Client: The target is co-chaperonin GroES: MLKPLGDRVVLKIEEKEQTVGGFVLAGSAQEKTKTAQVVATGQGVRTLNGDLVAPSVKTGDRVLVEAHAGLDVKDGDEKYIIVGEANILAIIEE

The starting minibinder is: SSEEEEEERLLNNATEEDFAEFLEYLVEEARKRGGSAAFNRRIKLRSAFAAFLRRKREAEASQ

In silico complex, binder last:
């Protein structure tokens, strides 16, 4: 299992027909954004005061992410991406 | 509610091109904020898209 550090987040890109708000991601929209499931998150980052700020996303969240963000990684036969939290555009609640 | 009815009408008339423009808007807005995830709110995409469409039509009507 990948265990991200800091503000990193492991995502599983949704490979099947993707819908967002009832619309299918197709054409140029699919080239710019992807939907993904959050698989794992880091602990967060510490402020100058020493407080730990947890990530704004959690395992199980469905998110919108820039299509070319992050690094491709493999864990066994499974493919994931690792992104910084800043690369996540939105948490999807329908 | 008449607001919910307007929202549904906007969404029913929306095109795939409208949706692509909406997604580009979201990407650009995230870039302007410096991509700070601390400001990511849980977005209700249907409502956000309807609001985007309303603003677009209002801008067109003012031309």
């Amino acid at each position: 299992m990948l265990k991200p550090l800091g503000d990193r987040v492991v995502l599983k890109i949704e490979e099947k027909e993707q819908t967002v708000g009832g619309f299918v991601l197709a054409g140029s929209a699919q080239e710019k954004t992807k939907t993904a499931q959050v698989v794992a998150t880091g602990q967060g980052v510490r402020t100058l005061n020493g407080d730990l700020v947890a990530p704004s996303v959690k395992t199980g969240d469905r998110v919108l992410v820039e299509a070319h963000a992050g690094l491709d990684v493999k864990d066994g036969d499974e493919k994931y991406i690792i992104v910084g939290e800043a690369n996540i555009l939105a948490i999807i609640e329908e | 509610s008449s607001e919910e009815e307007e929202e549904e009408r906007l969404l029913n008339n929306a095109t795939e091109e409208d949706f692509a423009e909406f997604l580009e808007y979201l990407v650009e807005e995230a870039r302007k904020r410096g991509g700070s995830a601390a400001f990511n709110r849980r977005i209700k995409l249907r409502s956000a898209f309807a609001a985007f469409l309303r603003r677009k039509r209002e801008a067109e009507a003012s031309q």

Consultant: All structures here, and all verdicts on whether binding rises, falls or holds, are computed rather than measured.

Client: Do the binder mutations E16->I, E24->R and R42->Q weaken binding?

Consultant: Yes, they are predicted to. Neither this candidate nor the starting design has a reliable placement on the target, so contacts cannot explain the decline.

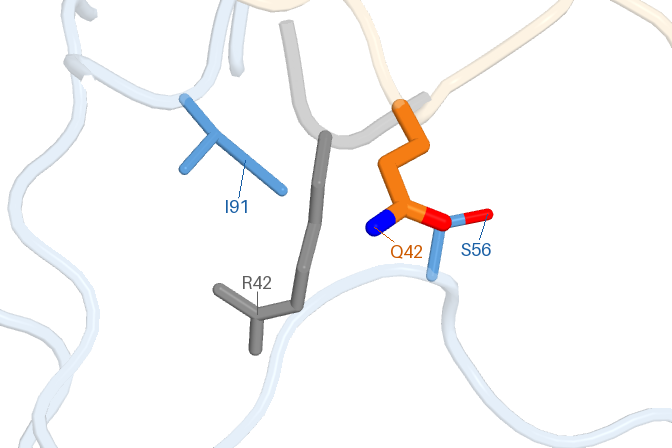
R42->Q near target S56 and I91, with the old binder overlaid on the new pose (old side chain gray, new orange, target residues blue). Only one of the repeated predictions is pictured each time, with dashes for its possible hydrogen bonds; some don't hold up in repeat predictions, and the text doesn't count them.

Client: Would the binder bind better or worse after L11->I and F49->D?

Consultant: Worse, by prediction. One mutation reshapes a hydrophobic side chain in helix 1, and the other replaces a ring with a charge in helix 3. The pose remains uncertain, as does the cause.

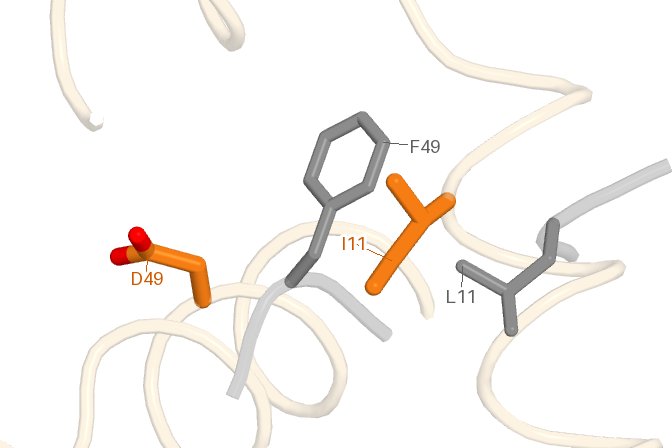
F49->D and L11->I, with the old binder overlaid on the new pose and no target residue near enough to draw.

Client: What is the binding consequence of F19->V with L45->W?

Consultant: None, in the predictions. Shrinking a helix 2 side chain and enlarging one in helix 3 leaves the placement unresolved. The starting design remains the current lead.

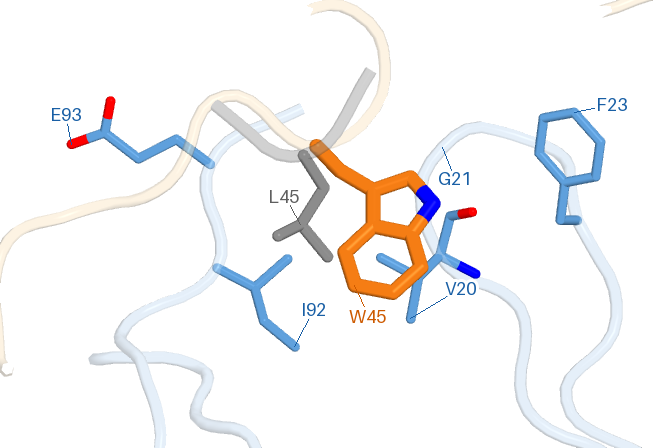
L45->W with target V20, G21, F23, I92 and E93.

Client: Would dropping L23->A with R46->Q mean missing a better binder?

Consultant: No, it should bind about the same. A pose does emerge, but binder A23 only grazes target K32 and T33, and binder Q46 scarcely reaches target G21. Neither mutation is kept.

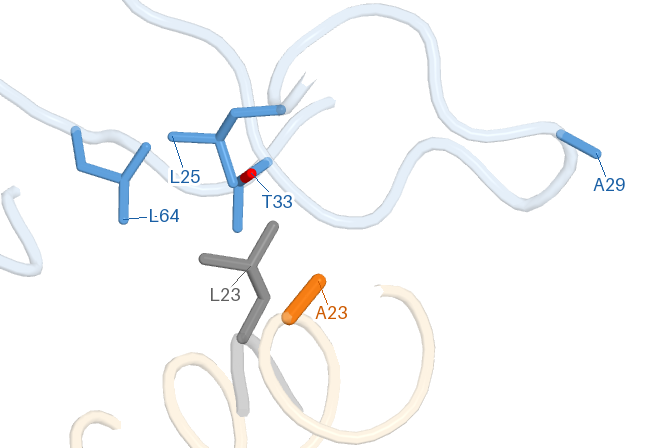
L23->A with target L25, A29, T33 and L64.

Client: What do L23->M, L26->R and R41->A do to affinity?

Consultant: They lower predicted affinity. Helix 2 gains a charge and the following loop loses one, but there is no dependable pose to explain the result.

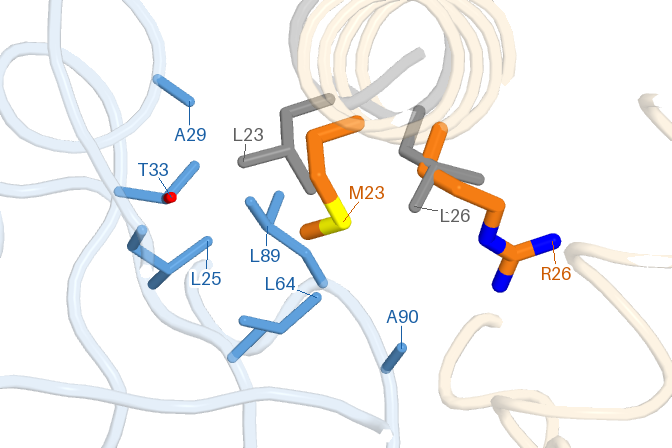
L23->M and L26->R with target L25, A29, T33, L64, L89 and A90.

Client: Do E16->L and R42->W weaken binding?

Consultant: Yes, that is the prediction. Both exchange charged side chains for hydrophobic ones, and again no trustworthy contacts are available to say why it matters.

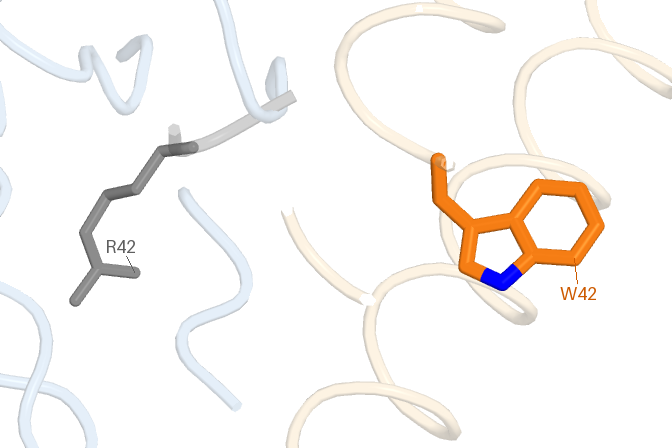
R42->W, with the old binder overlaid on the new pose and no target residue in range.

Client: Is binding better or worse after F19->Y, F39->G and N40->P?

Consultant: Better, as modelled, and this becomes the current lead. The binder now has a defined pose. Its Y19 rests against target F23 and L25, hydrogen-bonding to the latter's backbone. In its loop, P40 nestles against target E85, I88, A90 and I91, while G39 skims target S56. Flexible glycine beside rigid proline may help shape the loop, though the mutations' contributions cannot be separated.

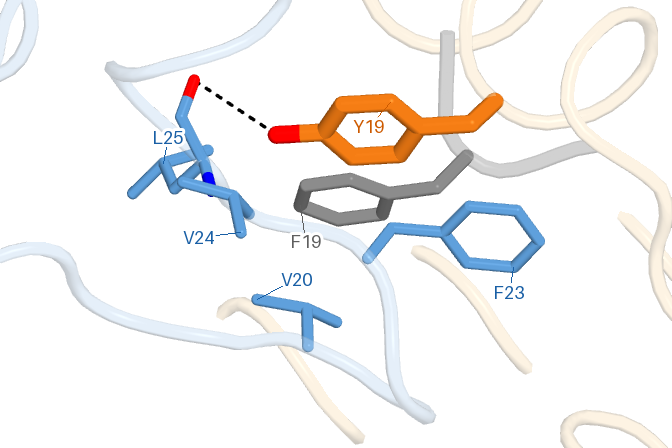
F19->Y with target V20, F23, V24 and L25.

Client: Give me a verdict on the effect of V27->I with L45->P.

Consultant: Improvement, by prediction, so both carry forward. In helix 2, the larger I27 keeps valine's contact with target L89 and also reaches T33 and E66. Binder P45 retains target V20 and I92 but exchanges L25 for G21. Elsewhere, binder E24 meets target K32 and binder R33 hydrogen-bonds to target I88's backbone, while binder E16 and F49 lose contacts. Either mutation could be responsible.

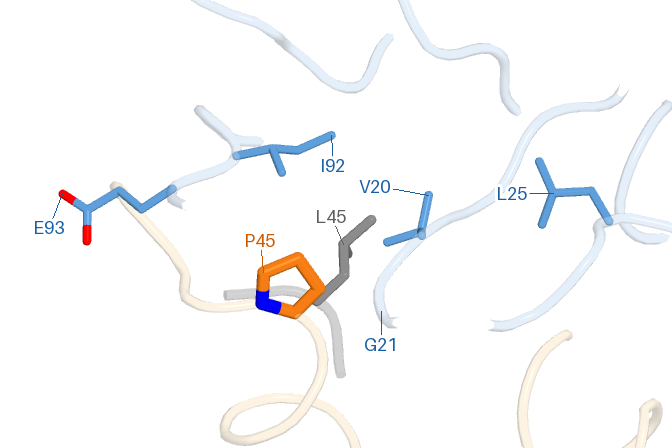
L45->P with target V20, G21, L25, I92 and E93.

Client: If I skip Y19->F with P40->I, do I miss a better binder?

Consultant: No, expected binding is similar, and the current lead stays. Binder F19 adds target F23 to tyrosine's contacts with target V20 and L25. Binder I40 covers the same patch as proline, suggesting that either nonpolar side chain fits.

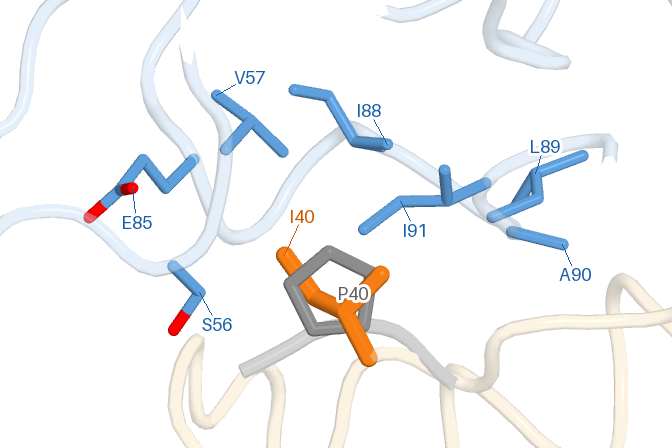
P40->I with target residues including E85, I88, A90 and I91.

Client: What does pairing Y19->F with E24->D do to affinity?

Consultant: It raises computed affinity, making this the current lead. Without the hydroxyl, binder F19 touches target F23 and A29 as well as V20 and L25, all nonpolar. The shorter binder D24 preserves the salt bridge to target K32. Y19->F also appears in the previous, neutral candidate, so its partner seems to matter, but neither mutation is isolated.

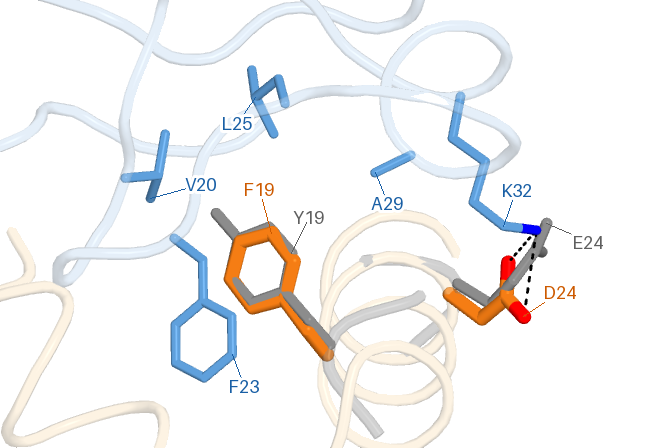
Y19->F and E24->D with target V20, F23, L25, A29 and K32.

Client: Do L23->I, D24->P and R42->M weaken binding?

Consultant: Yes, the predicted loss is large. Binder I23 adds target L25 to its contacts, but binder P24 gives up the salt bridge to target K32 and may distort helix 2. Binder M42 still lies against target I91 and E93, without arginine's salt bridges to D61 and E93. Lost charge pairing plausibly contributes.

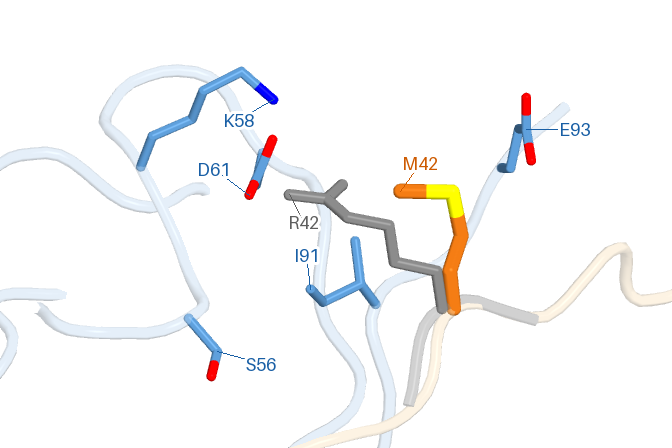
R42->M with target S56, K58, D61, I91 and E93.

Client: Would R42->K with I43->E bind better or worse?

Consultant: Far worse, the predictions say. Neither loop position keeps a stable contact. Arginine's salt bridges disappear, along with isoleucine's packing against target A90 and its backbone hydrogen bonds to target I91 and E93. A charge may be poorly tolerated beside that largely nonpolar strand.

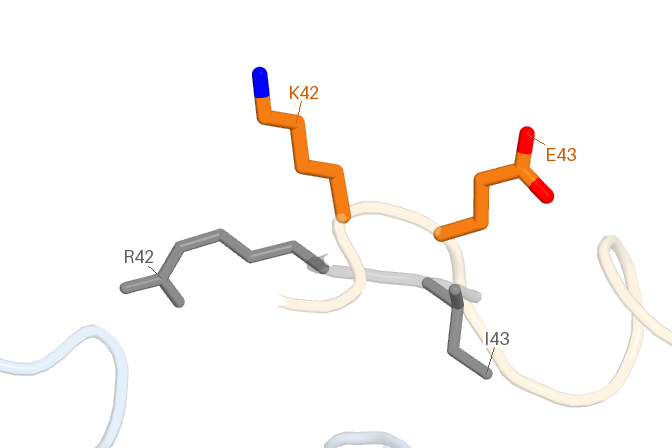
R42->K and I43->E, with the old binder overlaid on the new pose and no target residue close enough to show.

Client: How would you sum up P45->L?

Consultant: Improvement, as computed, and this is now the current lead. The restored leucine touches target L25 and I92, where proline touches V20 and I92. Binder A14 and E16 gain target F23, and binder F19 gains target V24, although some packing against target A29 and K32 goes. Leucine's longer hydrophobic side chain may fit better here. That hints that V27->I drives the earlier gain, though the surrounding sequence differs.

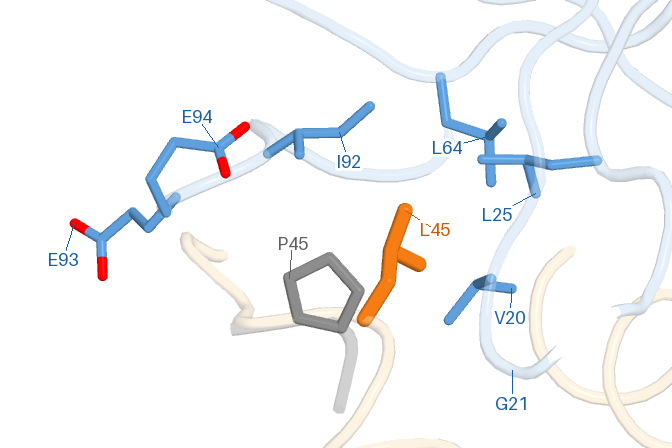
P45->L with target residues including V20, G21, L25 and I92.

Client: Would leaving out E16->I, A38->L and G39->Q cost me a better binder?

Consultant: No, drop that candidate; predicted binding falls sharply. Binder I16 still touches target F23, and position 38 still has no lasting contact. Binder Q39 packs against target S56 and hydrogen-bonds to target A54's backbone, but binder F19, P40 and L45 lose target V24, A90 and L25, respectively. Replacing glycine may disturb how the loop sits.

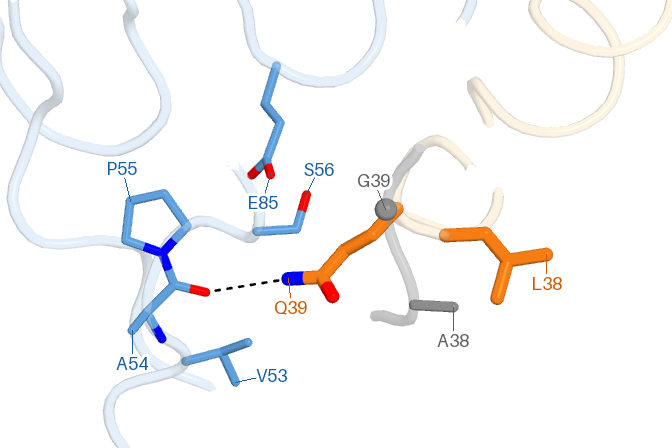
G39->Q and A38->L with target V53, A54, P55, S56 and E85.

Client: What happens to affinity with E16->K and R42->D?

Consultant: It is expected to drop steeply. Binder K16 keeps target F23, but binder D42 loses arginine's packing and its salt bridge to target D61, and the binder shifts position. Repulsion from the target's acidic D61 and E93 is a plausible reason.

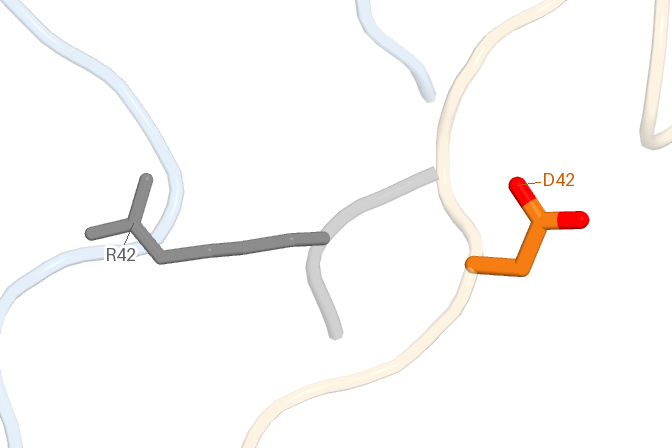
R42->D, with the old binder overlaid on the new pose and no target residue within drawing range.

Client: Do R41->N and R42->K weaken binding?

Consultant: Yes, modelled binding is weaker. Binder N41 preserves the backbone hydrogen bond to target I91. Binder K42 still lies against target I91 and E93 but lacks the bridge to D61, and binder L45 loses target L25. Positive charge alone may not substitute for arginine's reach and hydrogen-bonding geometry.

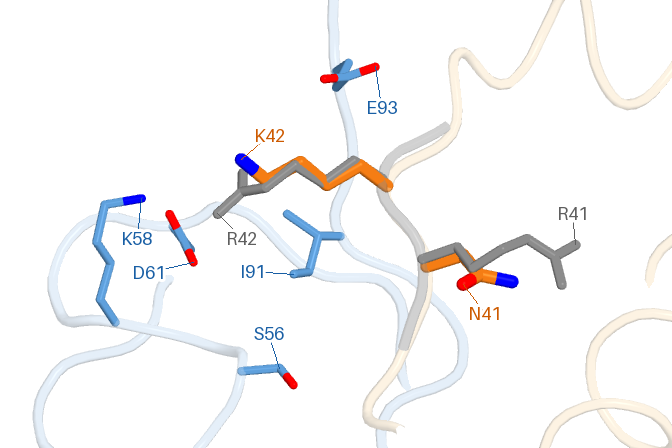
R42->K and R41->N with target S56, K58, D61, I91 and E93.

Client: Does the binder fare better or worse with A14->D and D24->Y?

Consultant: Much worse, by prediction. Binder D14 loses alanine's contact with target F23, a ring that offers little to a charged group. Binder Y24 leans against target K32 but cannot form aspartate's salt bridge. Either loss could matter.

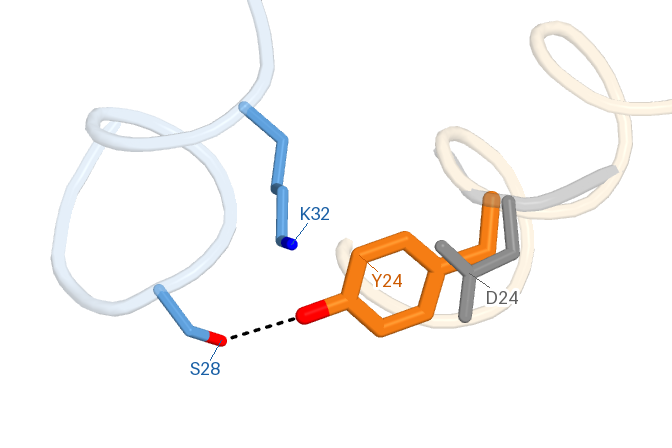
D24->Y with target S28 and K32.

Client: What verdict describes the effect of A20->L, D24->E and G39->F?

Consultant: Decline, and a large predicted one. Binder L20 expands a glancing contact into packing against target S28, A29 and K32, and binder E24 keeps the salt bridge. Binder F39 reaches target S56 and E85. However, binder F19, L23 and L45 lose target V24, K32 and L25, respectively, so the added bulk may unsettle the existing fit.

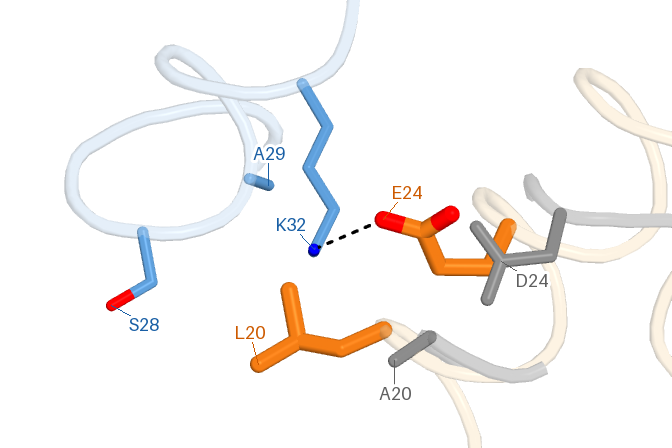
A20->L and D24->E with target S28, A29 and K32.

Client: Which design is best overall?

Consultant: The one that emerges from P45->L: SSEEEEEERLLNNATEEDFAEFLDYLIEEARKRGGSAAGPRRIKLRSAFAAFLRRKREAEASQ

It carries E24->D, V27->I, F39->G and N40->P, with binder F19 and L45 back as they started. It is predicted to bind far better than the starting design, with a confidently modelled interface.

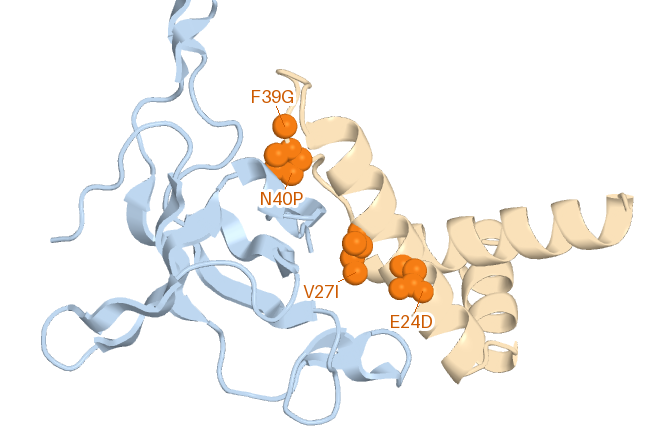
The whole final complex, with the target pale blue, the binder pale orange and side chains that differ from the start as orange spheres.

Client: What does this target want from a binder?

Consultant: The predictions favor hydrophobic cover for target V20, F23, V24 and L25, supplied by binder F19 with help from A14, L45 and F49. Along helix 2, they favor nonpolar I27 and A30 against target L89, an acid at position 24 for target K32, and R31 opposite target E66.

In the binder's loop, they favor glycine at 39, proline or isoleucine at 40, and backbone hydrogen bonds from R41 and I43 to the target's I91 to E93 stretch. Binder I43 also covers target A90, and binder R42 pairs with target D61.

They disfavor replacing binder R42, removing the acid at 24, putting acids at 14 or 43, and adding bulk at 39. Each of those warnings comes from candidates with several mutations, so the blame on any one position remains an inference.